# Designing a nanobody against FabZ

The target was FabZ from Planctomycetia, a 3-hydroxyacyl-[acyl-carrier-protein] dehydratase of bacterial fatty acid synthesis. Its binding site combined hydrophobic side chains, exposed backbone and an acidic patch. Structures and binding outcomes alike were predicted by computation, not measured.

Target sequence: MKFSLIDQISEIHPGERISAIKCLSLAEEYLQDHFPRFPVMPGVLMLEAMTQTGAWLVRVTNNFSHSLTVLKEARNVKYGNFVEPGEMLIVKAELVKMDGNLASLKVSGELAGNVAVSSRIVLESYNSSGTDEPNITDQNAIRQLKQQYELLYRQHSAV

Starting nanobody: EVQLQASGGGFVQPGGSLRLSCAASGATDGVYAKGWFRQAPGKEREFVSAIASGSGERHYYADSVKGRFTISRDNSKNTVYLQMNSLRAEDTATYYCAWLGLGESLEDYLYWGQGTQVTVSS

Modelled complex:
């Protein structure tokens, strides 16, 4: 992913669950390409928000052991509502199991306490080296991920 | 694959009413919104209204139809309705139902039904 959809990690419990915030701004992308005059968050971006949130849980849980964490599978994607610009989506992930470098998660996005989207996903962690041993490129990417994590998970909720 | 069939168009006088229906067949997993678009001759297809596909009750209307049109759905019949009241000449168009969703290839899609003609004329 070349940029973060997640604006803030509000809560994280390694090995268990995470909650994050996505504030929707559609000033650029949604006006141009897919849904003229129907300015709602595309389904693929709702799934990506859940994927990125789950990836942060996996990275923290495995202590940033791999430079890449990507969506391997999405099952039972269900949408309860659409999301409009100016709204805040609360994105949650729960770790169901770890099987080697594969993590199975239950993920959801909520609007004002009501589920807008949910899915079961599988994330795969790996290194560009092709092994569980990060090379120099992987180590640099992991450093950047740790820096990004610190930006996302700050003492932001201190009113 | 989803197939959509719109019906209920016709001729009405200004101030009149029509009710459009859009029935769908096929798989609906991944659909997040169902709605209506319209296209008048010589104009671009434009958004009219949408309703959430799941248990949510959210709906959205283009400014030009707010207060006059009401969207509703019956998920047990995979059907969406558009109640059009206080019709005006500028509402004359071919109306298309459309379903918005995320496909198995993880790309958003917009499936269109065949249109139904609405003509508002004195």
């Amino acid at each position: 992913m070349k940029f973060s959809l997640i604006d803030q990690i509000s809560e994280i419990h390694p090995g268990e669950r995470i909650s994050a915030i996505k504030c929707l701004s559609l000033a650029e992308e949604y006006l141009q390409d897919h849904f003229p005059r129907f300015p709602v968050m595309p389904g693929v971006l709702m799934l990506e928000a859940m994927t990125q949130t789950g990836a942060w849980l996996v990275r923290v849980t495995n202590n940033f052991s791999h430079s890449l964490t990507v969506l391997k599978e999405a099952r039972n994607v269900k949408y309860g509502n659409f999301v409009e610009p100016g709204e805040m989506l609360i994105v949650k992930a729960e770790l169901v199991k770890m099987d080697g470098n594969l993590a199975s998660l239950k993920v959801s996005g909520e609007l004002a306490g009501n589920v807008a989207v949910s899915s079961r996903i599988v994330l795969e962690s790996y290194n560009s080296s092709g092994t569980d041993e990060p090379n120099i490129t992987d180590q640099n990417a992991i450093r950047q991920l740790k820096q990004q994590y610190e930006l996302l998970y700050r003492q932001h909720s201190a009113v | 694959e989803v197939q959509l069939q719109a019906s209920g168009g016709g001729f009405v006088q200004p101030g009149g009413s029509l009710r459009l229906s859009c029935a769908a067949s096929g798989a609906t997993d991944g659909v997040y919104a169902k709605g209506w678009f319209r296209q008048a001759p010589g104009k671009e297809r434009e958004f009219v209204s949408a309703i959430a596909s799941g248990s949510g009750e959210r709906h959205y209307y283009a400014d030009s139809v707010k207060g006059r049109f009401t969207i509703s759905r019956d998920n047990s019949k995979n059907t969406v309705y558009l109640q059009m009241n206080s019709l005006r000449a500028e509402d004359t168009a071919t109306y298309y139902c459309a379903w918005l969703g995320l496909g198995e290839s993880l790309e958003d899609y917009l499936y269109w039904g065949q249109g139904t003609q609405v003509t508002v004329s004195s």

Numbering is sequential along each chain, not an antibody scheme. The nanobody's CDR1 and CDR3 loops faced the target's Pro42–Leu47 stretch and Tyr79, CDR2 followed target residues Tyr79–Glu84, and the framework covered target Phe38. Every substitution was in the nanobody, and each design was made from and compared with the best so far, called the reference.

## Gly30→Asn/Ala52→Gly

This design came out behind in the prediction, with no reliable binding pose. Gly30 had only grazed target Tyr79, whereas Ala52 had rested against target Asn81 and Phe82. Losing that methyl group may have loosened the fit, but neither substitution was tested alone.

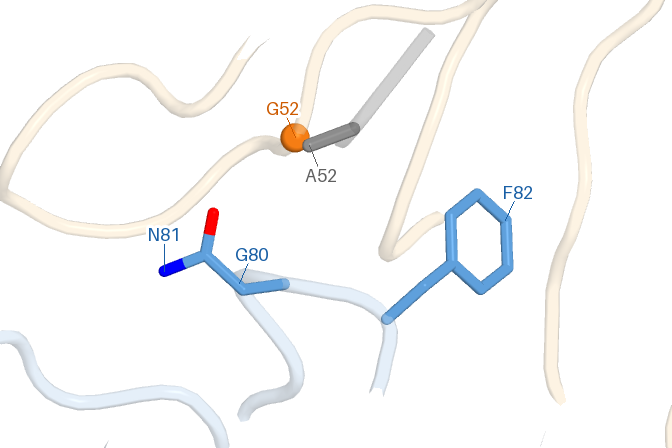
Ala52→Gly is shown beside target Gly80, Asn81 and Phe82, with the old side chain gray, the new one orange and target residues blue. Throughout, dashed lines are the polar contacts of just the one model drawn; the text follows the consensus of the predictions, so the two can differ.

## Asp29→Lys

Asp29→Lys ranked lower, and its pose was uncertain. Asp29, in CDR1, had made no steady target contact, so the contacts did not explain why this charge reversal mattered.

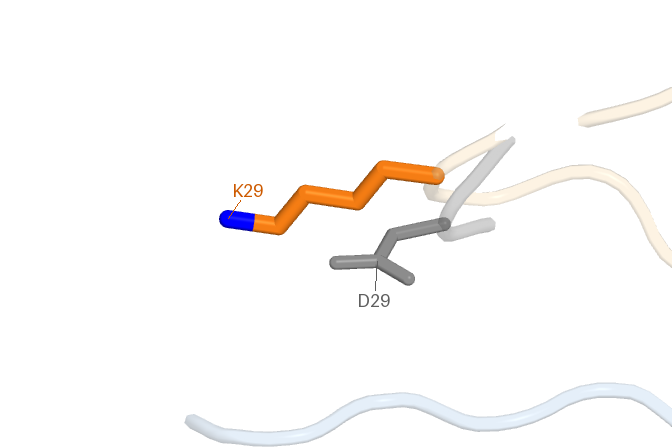
Asp29→Lys is shown with no target residue close enough to draw.

## Gly30→Asn/Arg58→Lys

Predicted affinity was higher, and this design became the reference. In CDR2, Lys58 did what arginine had done: it lay along target Asn81, Phe82 and Glu84, hydrogen-bonded to the Phe82 backbone, and formed salt bridges with Glu84 and Glu87. Asn30 brushed target Val77 and Tyr79, while neighbouring Asp29 gained a backbone hydrogen bond to Tyr79. Neither substitution could be credited alone.

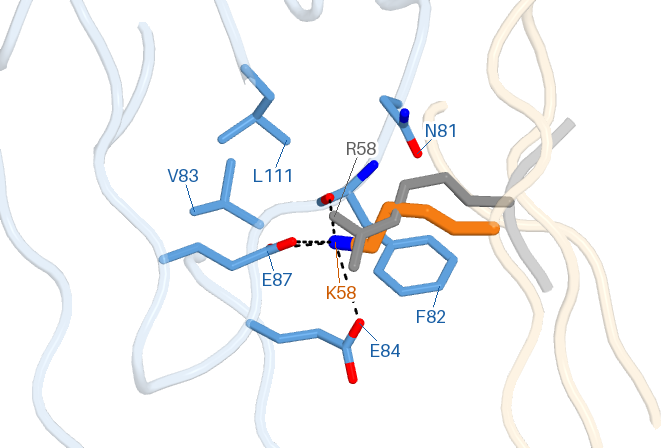
Arg58→Lys is shown near target Asn81, Phe82, Glu84 and Glu87.

## Asn30→Val/Lys58→Asn

This pair came out far behind in the prediction and gave no dependable pose. Asn30 had touched the target only lightly. The likelier cause was at position 58, where short, neutral asparagine could not replace lysine's salt bridges to the target glutamates.

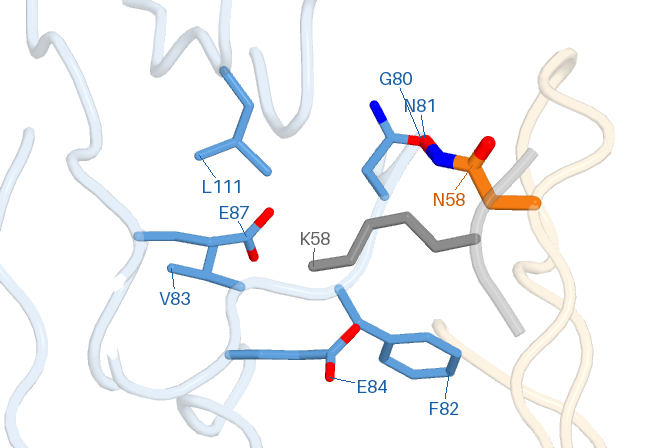
Lys58→Asn is shown near target Phe82, Glu84 and Glu87.

## Lys58→Arg/Asp108→Leu

Predicted affinity was much lower, with no trustworthy pose. Arginine had already fitted position 58 in the starting design, so suspicion fell on Leu108 in CDR3. Asp108 had hydrogen-bonded to the backbone of target Gly43 and Val44. A carboxylate suits exposed backbone NH groups, which leucine's side chain cannot satisfy.

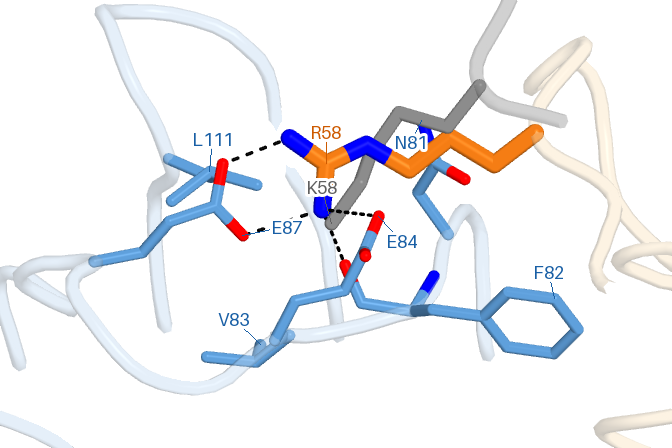
Lys58→Arg is shown near target Phe82, Glu84 and Glu87.

## Gly54→Ala/Leu100→Gly

The design ranked far lower and could not be placed reliably on the target. Gly54 had made a backbone hydrogen bond with target Gly80, and Leu100 had lain against target Phe35. Either restricting the CDR2 backbone or removing a hydrophobic CDR3 contact could have been responsible.

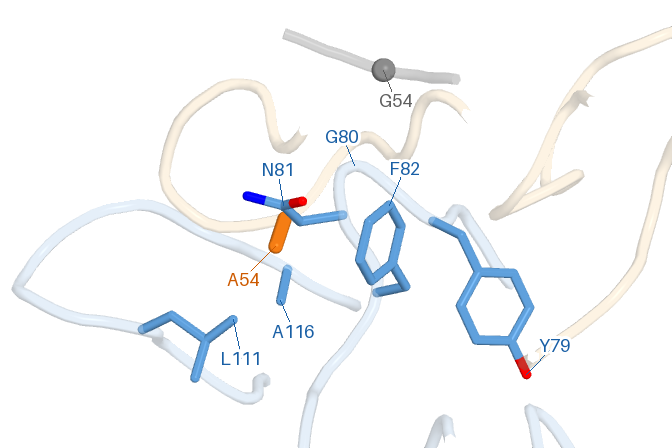
Gly54→Ala is laid onto the earlier design's pose near target Tyr79, Gly80 and Asn81.

## Tyr32→His/Gly54→Leu

These substitutions fell far behind in the prediction, leaving the pose unresolved. Tyr32 had contacted target Pro42, Gly43, Met46 and Tyr79 and hydrogen-bonded to the Gly43 backbone. Smaller histidine probably could not span that surface, while leucine put bulk where the two backbones had met.

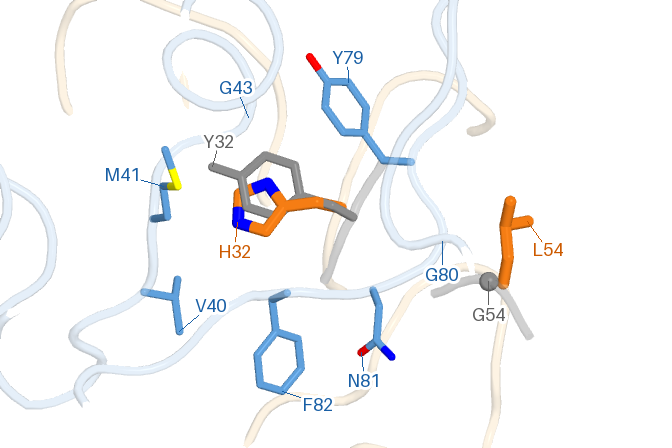
Tyr32→His/Gly54→Leu is shown near target Gly43, Tyr79, Gly80 and Phe82.

## Asp29→Glu/Gly56→Asp

This design ranked about level with the reference, which was retained. Glu29 kept the backbone bond to target Tyr79 but lost aspartate's contact with Lys78. In CDR2, Asp56 exchanged glycine's backbone bond with target Gly80 for a hydrogen bond to Asn81. The changes may have been harmless or may have cancelled.

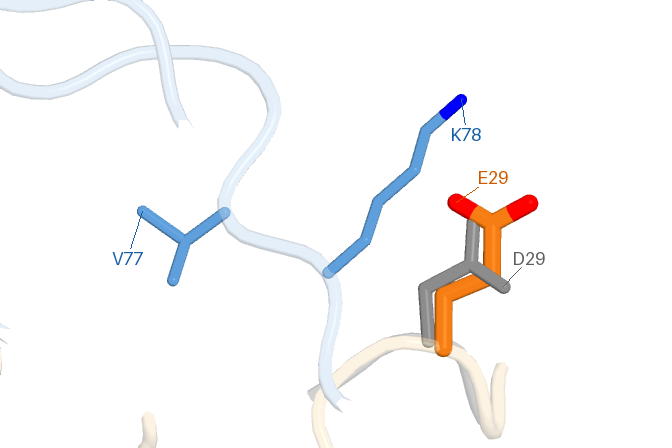
Asp29→Glu is shown beside target Val77 and Lys78.

## Lys58→Met

With this single substitution, predicted affinity was far lower and no convincing pose emerged. Methionine resembles lysine in length but lacks its charged amino group. The result suggested that hydrophobic contact could not replace the salt bridges to target Glu84 and Glu87 and the hydrogen bond to Phe82.

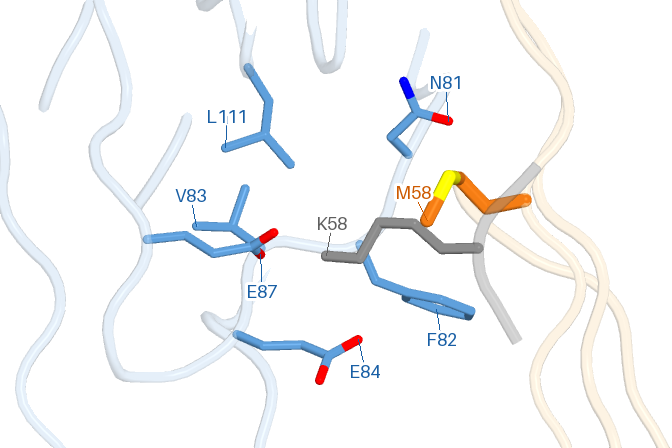
Lys58→Met is shown near target Phe82, Glu84 and Glu87.

## Gly56→Asn

Gly56→Asn came out ahead in the prediction and was carried forward. Asparagine settled against target Asn81, replacing glycine's backbone bond with Gly80, and the nanobody's Tyr32 and Ala33 gained contact with target Phe82. A small, neutral polar side chain apparently suited this spot.

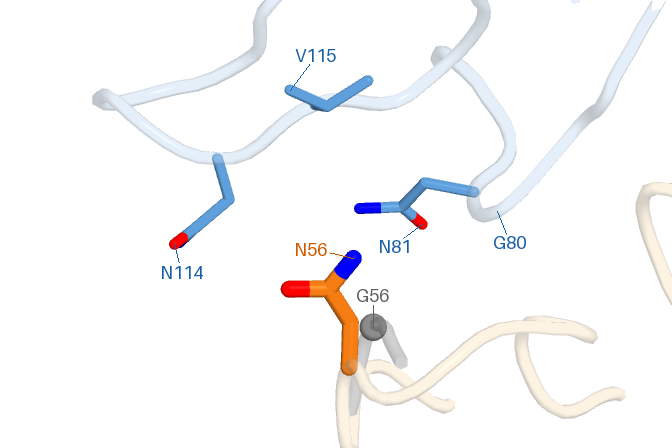
Gly56→Asn is shown near target Gly80, Asn81 and Asn114.

## Ala33→Gly/Leu110→Phe

The pair ranked far lower. In CDR1, Ala33 had contacted target Phe38 and Phe82, but glycine only skimmed Phe82. In CDR3, Phe110 met target Phe35 as leucine had. Elsewhere, Asn56 lost its contact with target Asn81 and Lys58 its packing against Phe82. A gap at 33 or extra bulk at 110 may have shifted the fit.

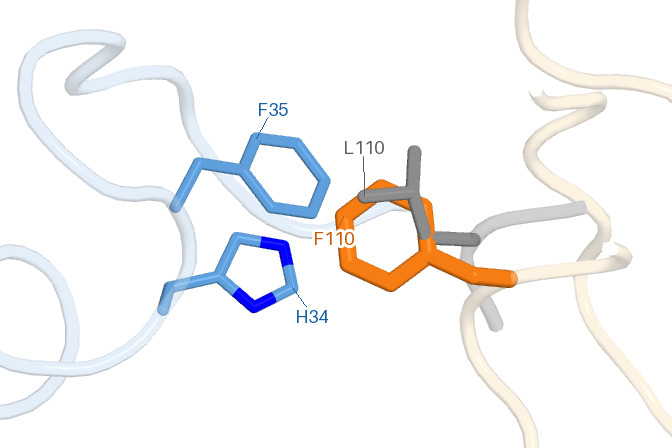
Leu110→Phe is shown beside target His34 and Phe35.

## Glu57→Pro/Leu110→Val

Predicted affinity was much higher, making this the new reference. Glu57 had lacked steady contacts, and Pro57 only brushed target Asn81, but the backbones of its neighbours, Asn56 and Lys58, now hydrogen-bonded to Asn81. Val110 kept the contact with target Phe35, and framework Tyr60 reached Phe82, although Tyr32 lost its bond to Gly43. Proline may have held CDR2 in a favorable shape, but its effect was not separated from valine's.

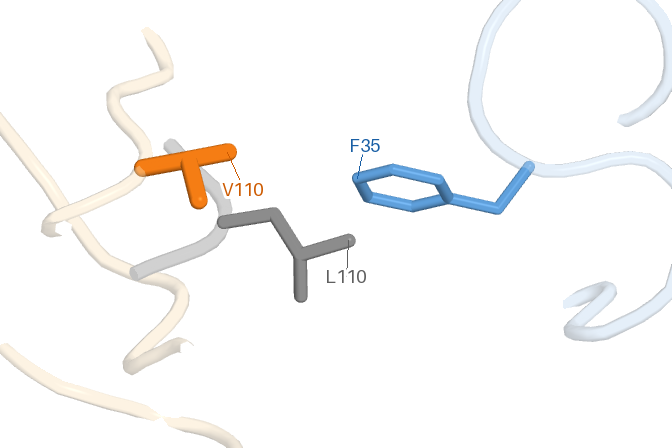
Leu110→Val is shown beside target Phe35.

## Ser53→Ile/Leu102→Met

This design came out behind in the prediction. Ile53, like serine, made only glancing contact with target Tyr79 and Gly80. Leu102 had contacted target Val44, Val77 and Tyr79; methionine kept Val44 and reached Leu47 but lost the other two. Branched leucine may have filled this hydrophobic patch better.

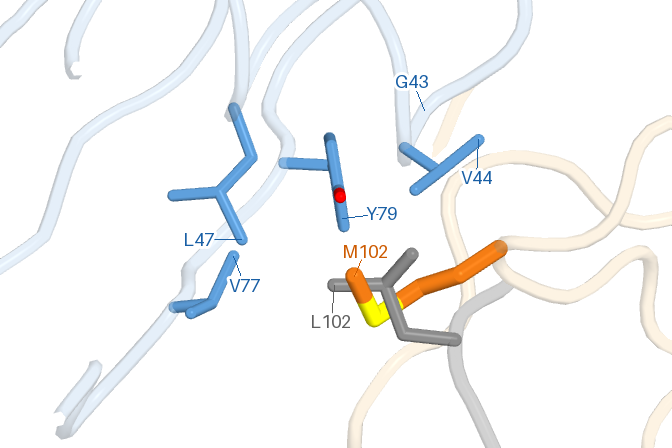
Leu102→Met is shown among target Val44, Leu47, Val77 and Tyr79.

## Tyr32→Leu/Leu106→Met

Predicted affinity was lower. Leu32 touched target Tyr79 and Phe82 but gave up tyrosine's contacts with Pro42, Gly43 and Met46. In CDR3, Leu106 had rested on target Leu47, which methionine merely grazed. Both positions stayed hydrophobic, suggesting that shape also mattered.

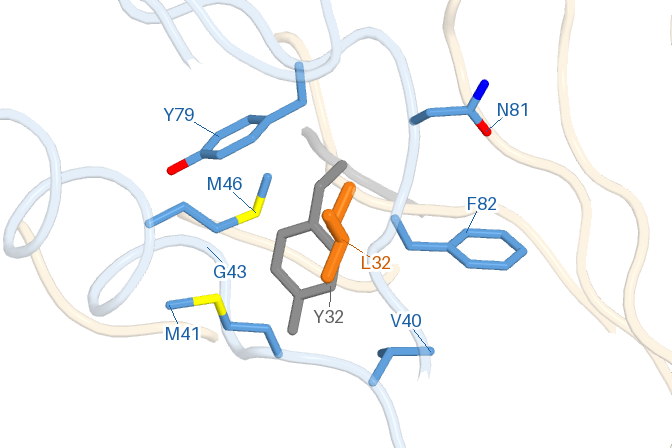
Tyr32→Leu is shown near target Gly43, Met46, Tyr79 and Phe82.

## Asn30→Gln/Gly54→Ser

The design ranked far lower. Ser54 kept the backbone bond with target Gly80 and added hydrogen bonds to Gly80 and Asn81. Gln30 lost a light touch on target Val77, and Leu102 also lost contact with it. These contacts did not readily explain so large a drop. Every design replacing Gly54 had fallen far behind, hinting that the loop needed glycine's flexibility, though each carried a second substitution.

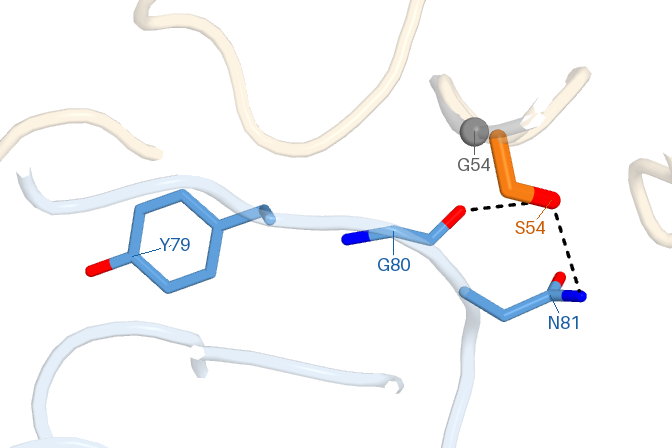
Gly54→Ser is shown beside target Tyr79, Gly80 and Asn81.

## Asp29→Val/Tyr32→Val

This pair came out behind in the prediction. Val29 lost aspartate's contact with target Lys78 and its backbone bond with Tyr79. Val32 touched target Met46, Tyr79 and Phe82 but missed Pro42 and Gly43. New contacts from Asn30 to target Val77 and Tyr79 apparently did not compensate.

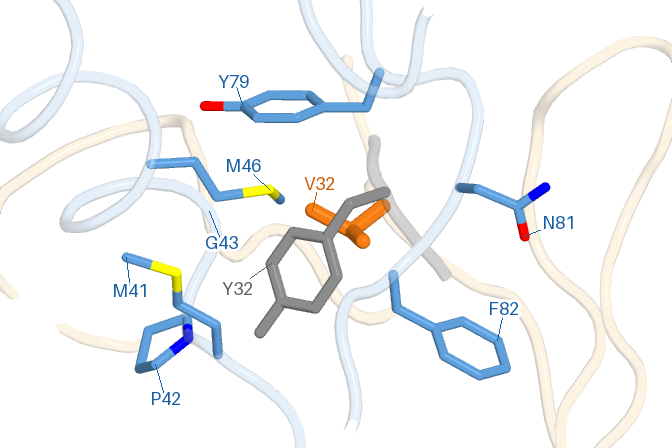
Tyr32→Val is shown near target Pro42, Gly43, Met46 and Tyr79.

## Lys58→Met/Leu100→Phe

Predicted affinity was far lower, and no reliable pose was found. Leu100 had contacted target Phe35 and Phe38, where a ring might have added packing or crowding. Its effect could not be judged, since removing the charge of Lys58 had already caused a large drop alone.

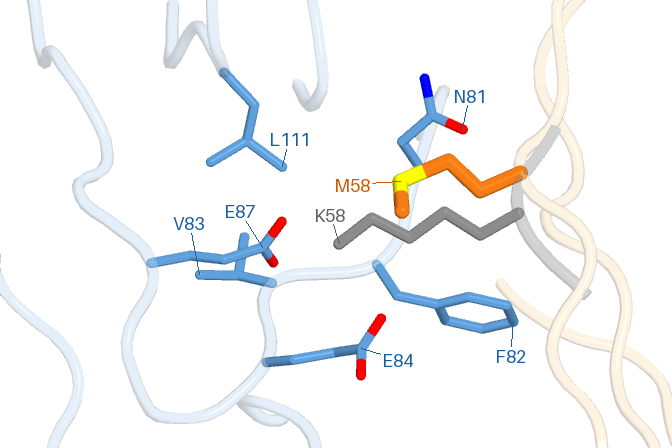
Lys58→Met is shown near target Asn81, Phe82, Glu84 and Glu87.

## The final design

The best design carried Gly30→Asn/Gly56→Asn/Glu57→Pro/Arg58→Lys/Leu110→Val. It ranked far higher than the start, with a confidently predicted interface.

Final nanobody: EVQLQASGGGFVQPGGSLRLSCAASGATDNVYAKGWFRQAPGKEREFVSAIASGSNPKHYYADSVKGRFTISRDNSKNTVYLQMNSLRAEDTATYYCAWLGLGESLEDYVYWGQGTQVTVSS

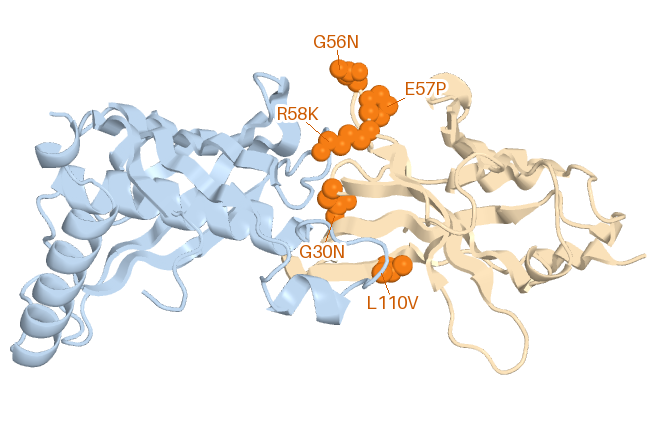
The final complex is shown with the target pale blue, the nanobody pale orange and side chains differing from the start as orange spheres.

## What the predictions favored

The clearest preference was a long, positive side chain at nanobody position 58, facing target Glu84 and Glu87. Nearby, the predictions favored a CDR2 that hydrogen-bonded to target Gly80–Phe82, with glycine at 54, asparagine at 56 and possibly proline at 57.

Evidence elsewhere came mostly from paired substitutions. The favored designs had tyrosine at 32 spanning target Pro42, Gly43, Met46 and Tyr79, aspartate at 108 bonding to the target Val44 backbone, and an acidic residue at 29. Alanines at 33 and 52, leucines at 100, 102 and 106, and valine at 110 covered the target's hydrophobic surfaces.

The predictions argued against neutralizing position 58 or placing lysine at 29. More tentatively, they disfavored adding a side chain at 54, shrinking Tyr32, making 108 hydrophobic, or trimming hydrophobic contact residues to glycine.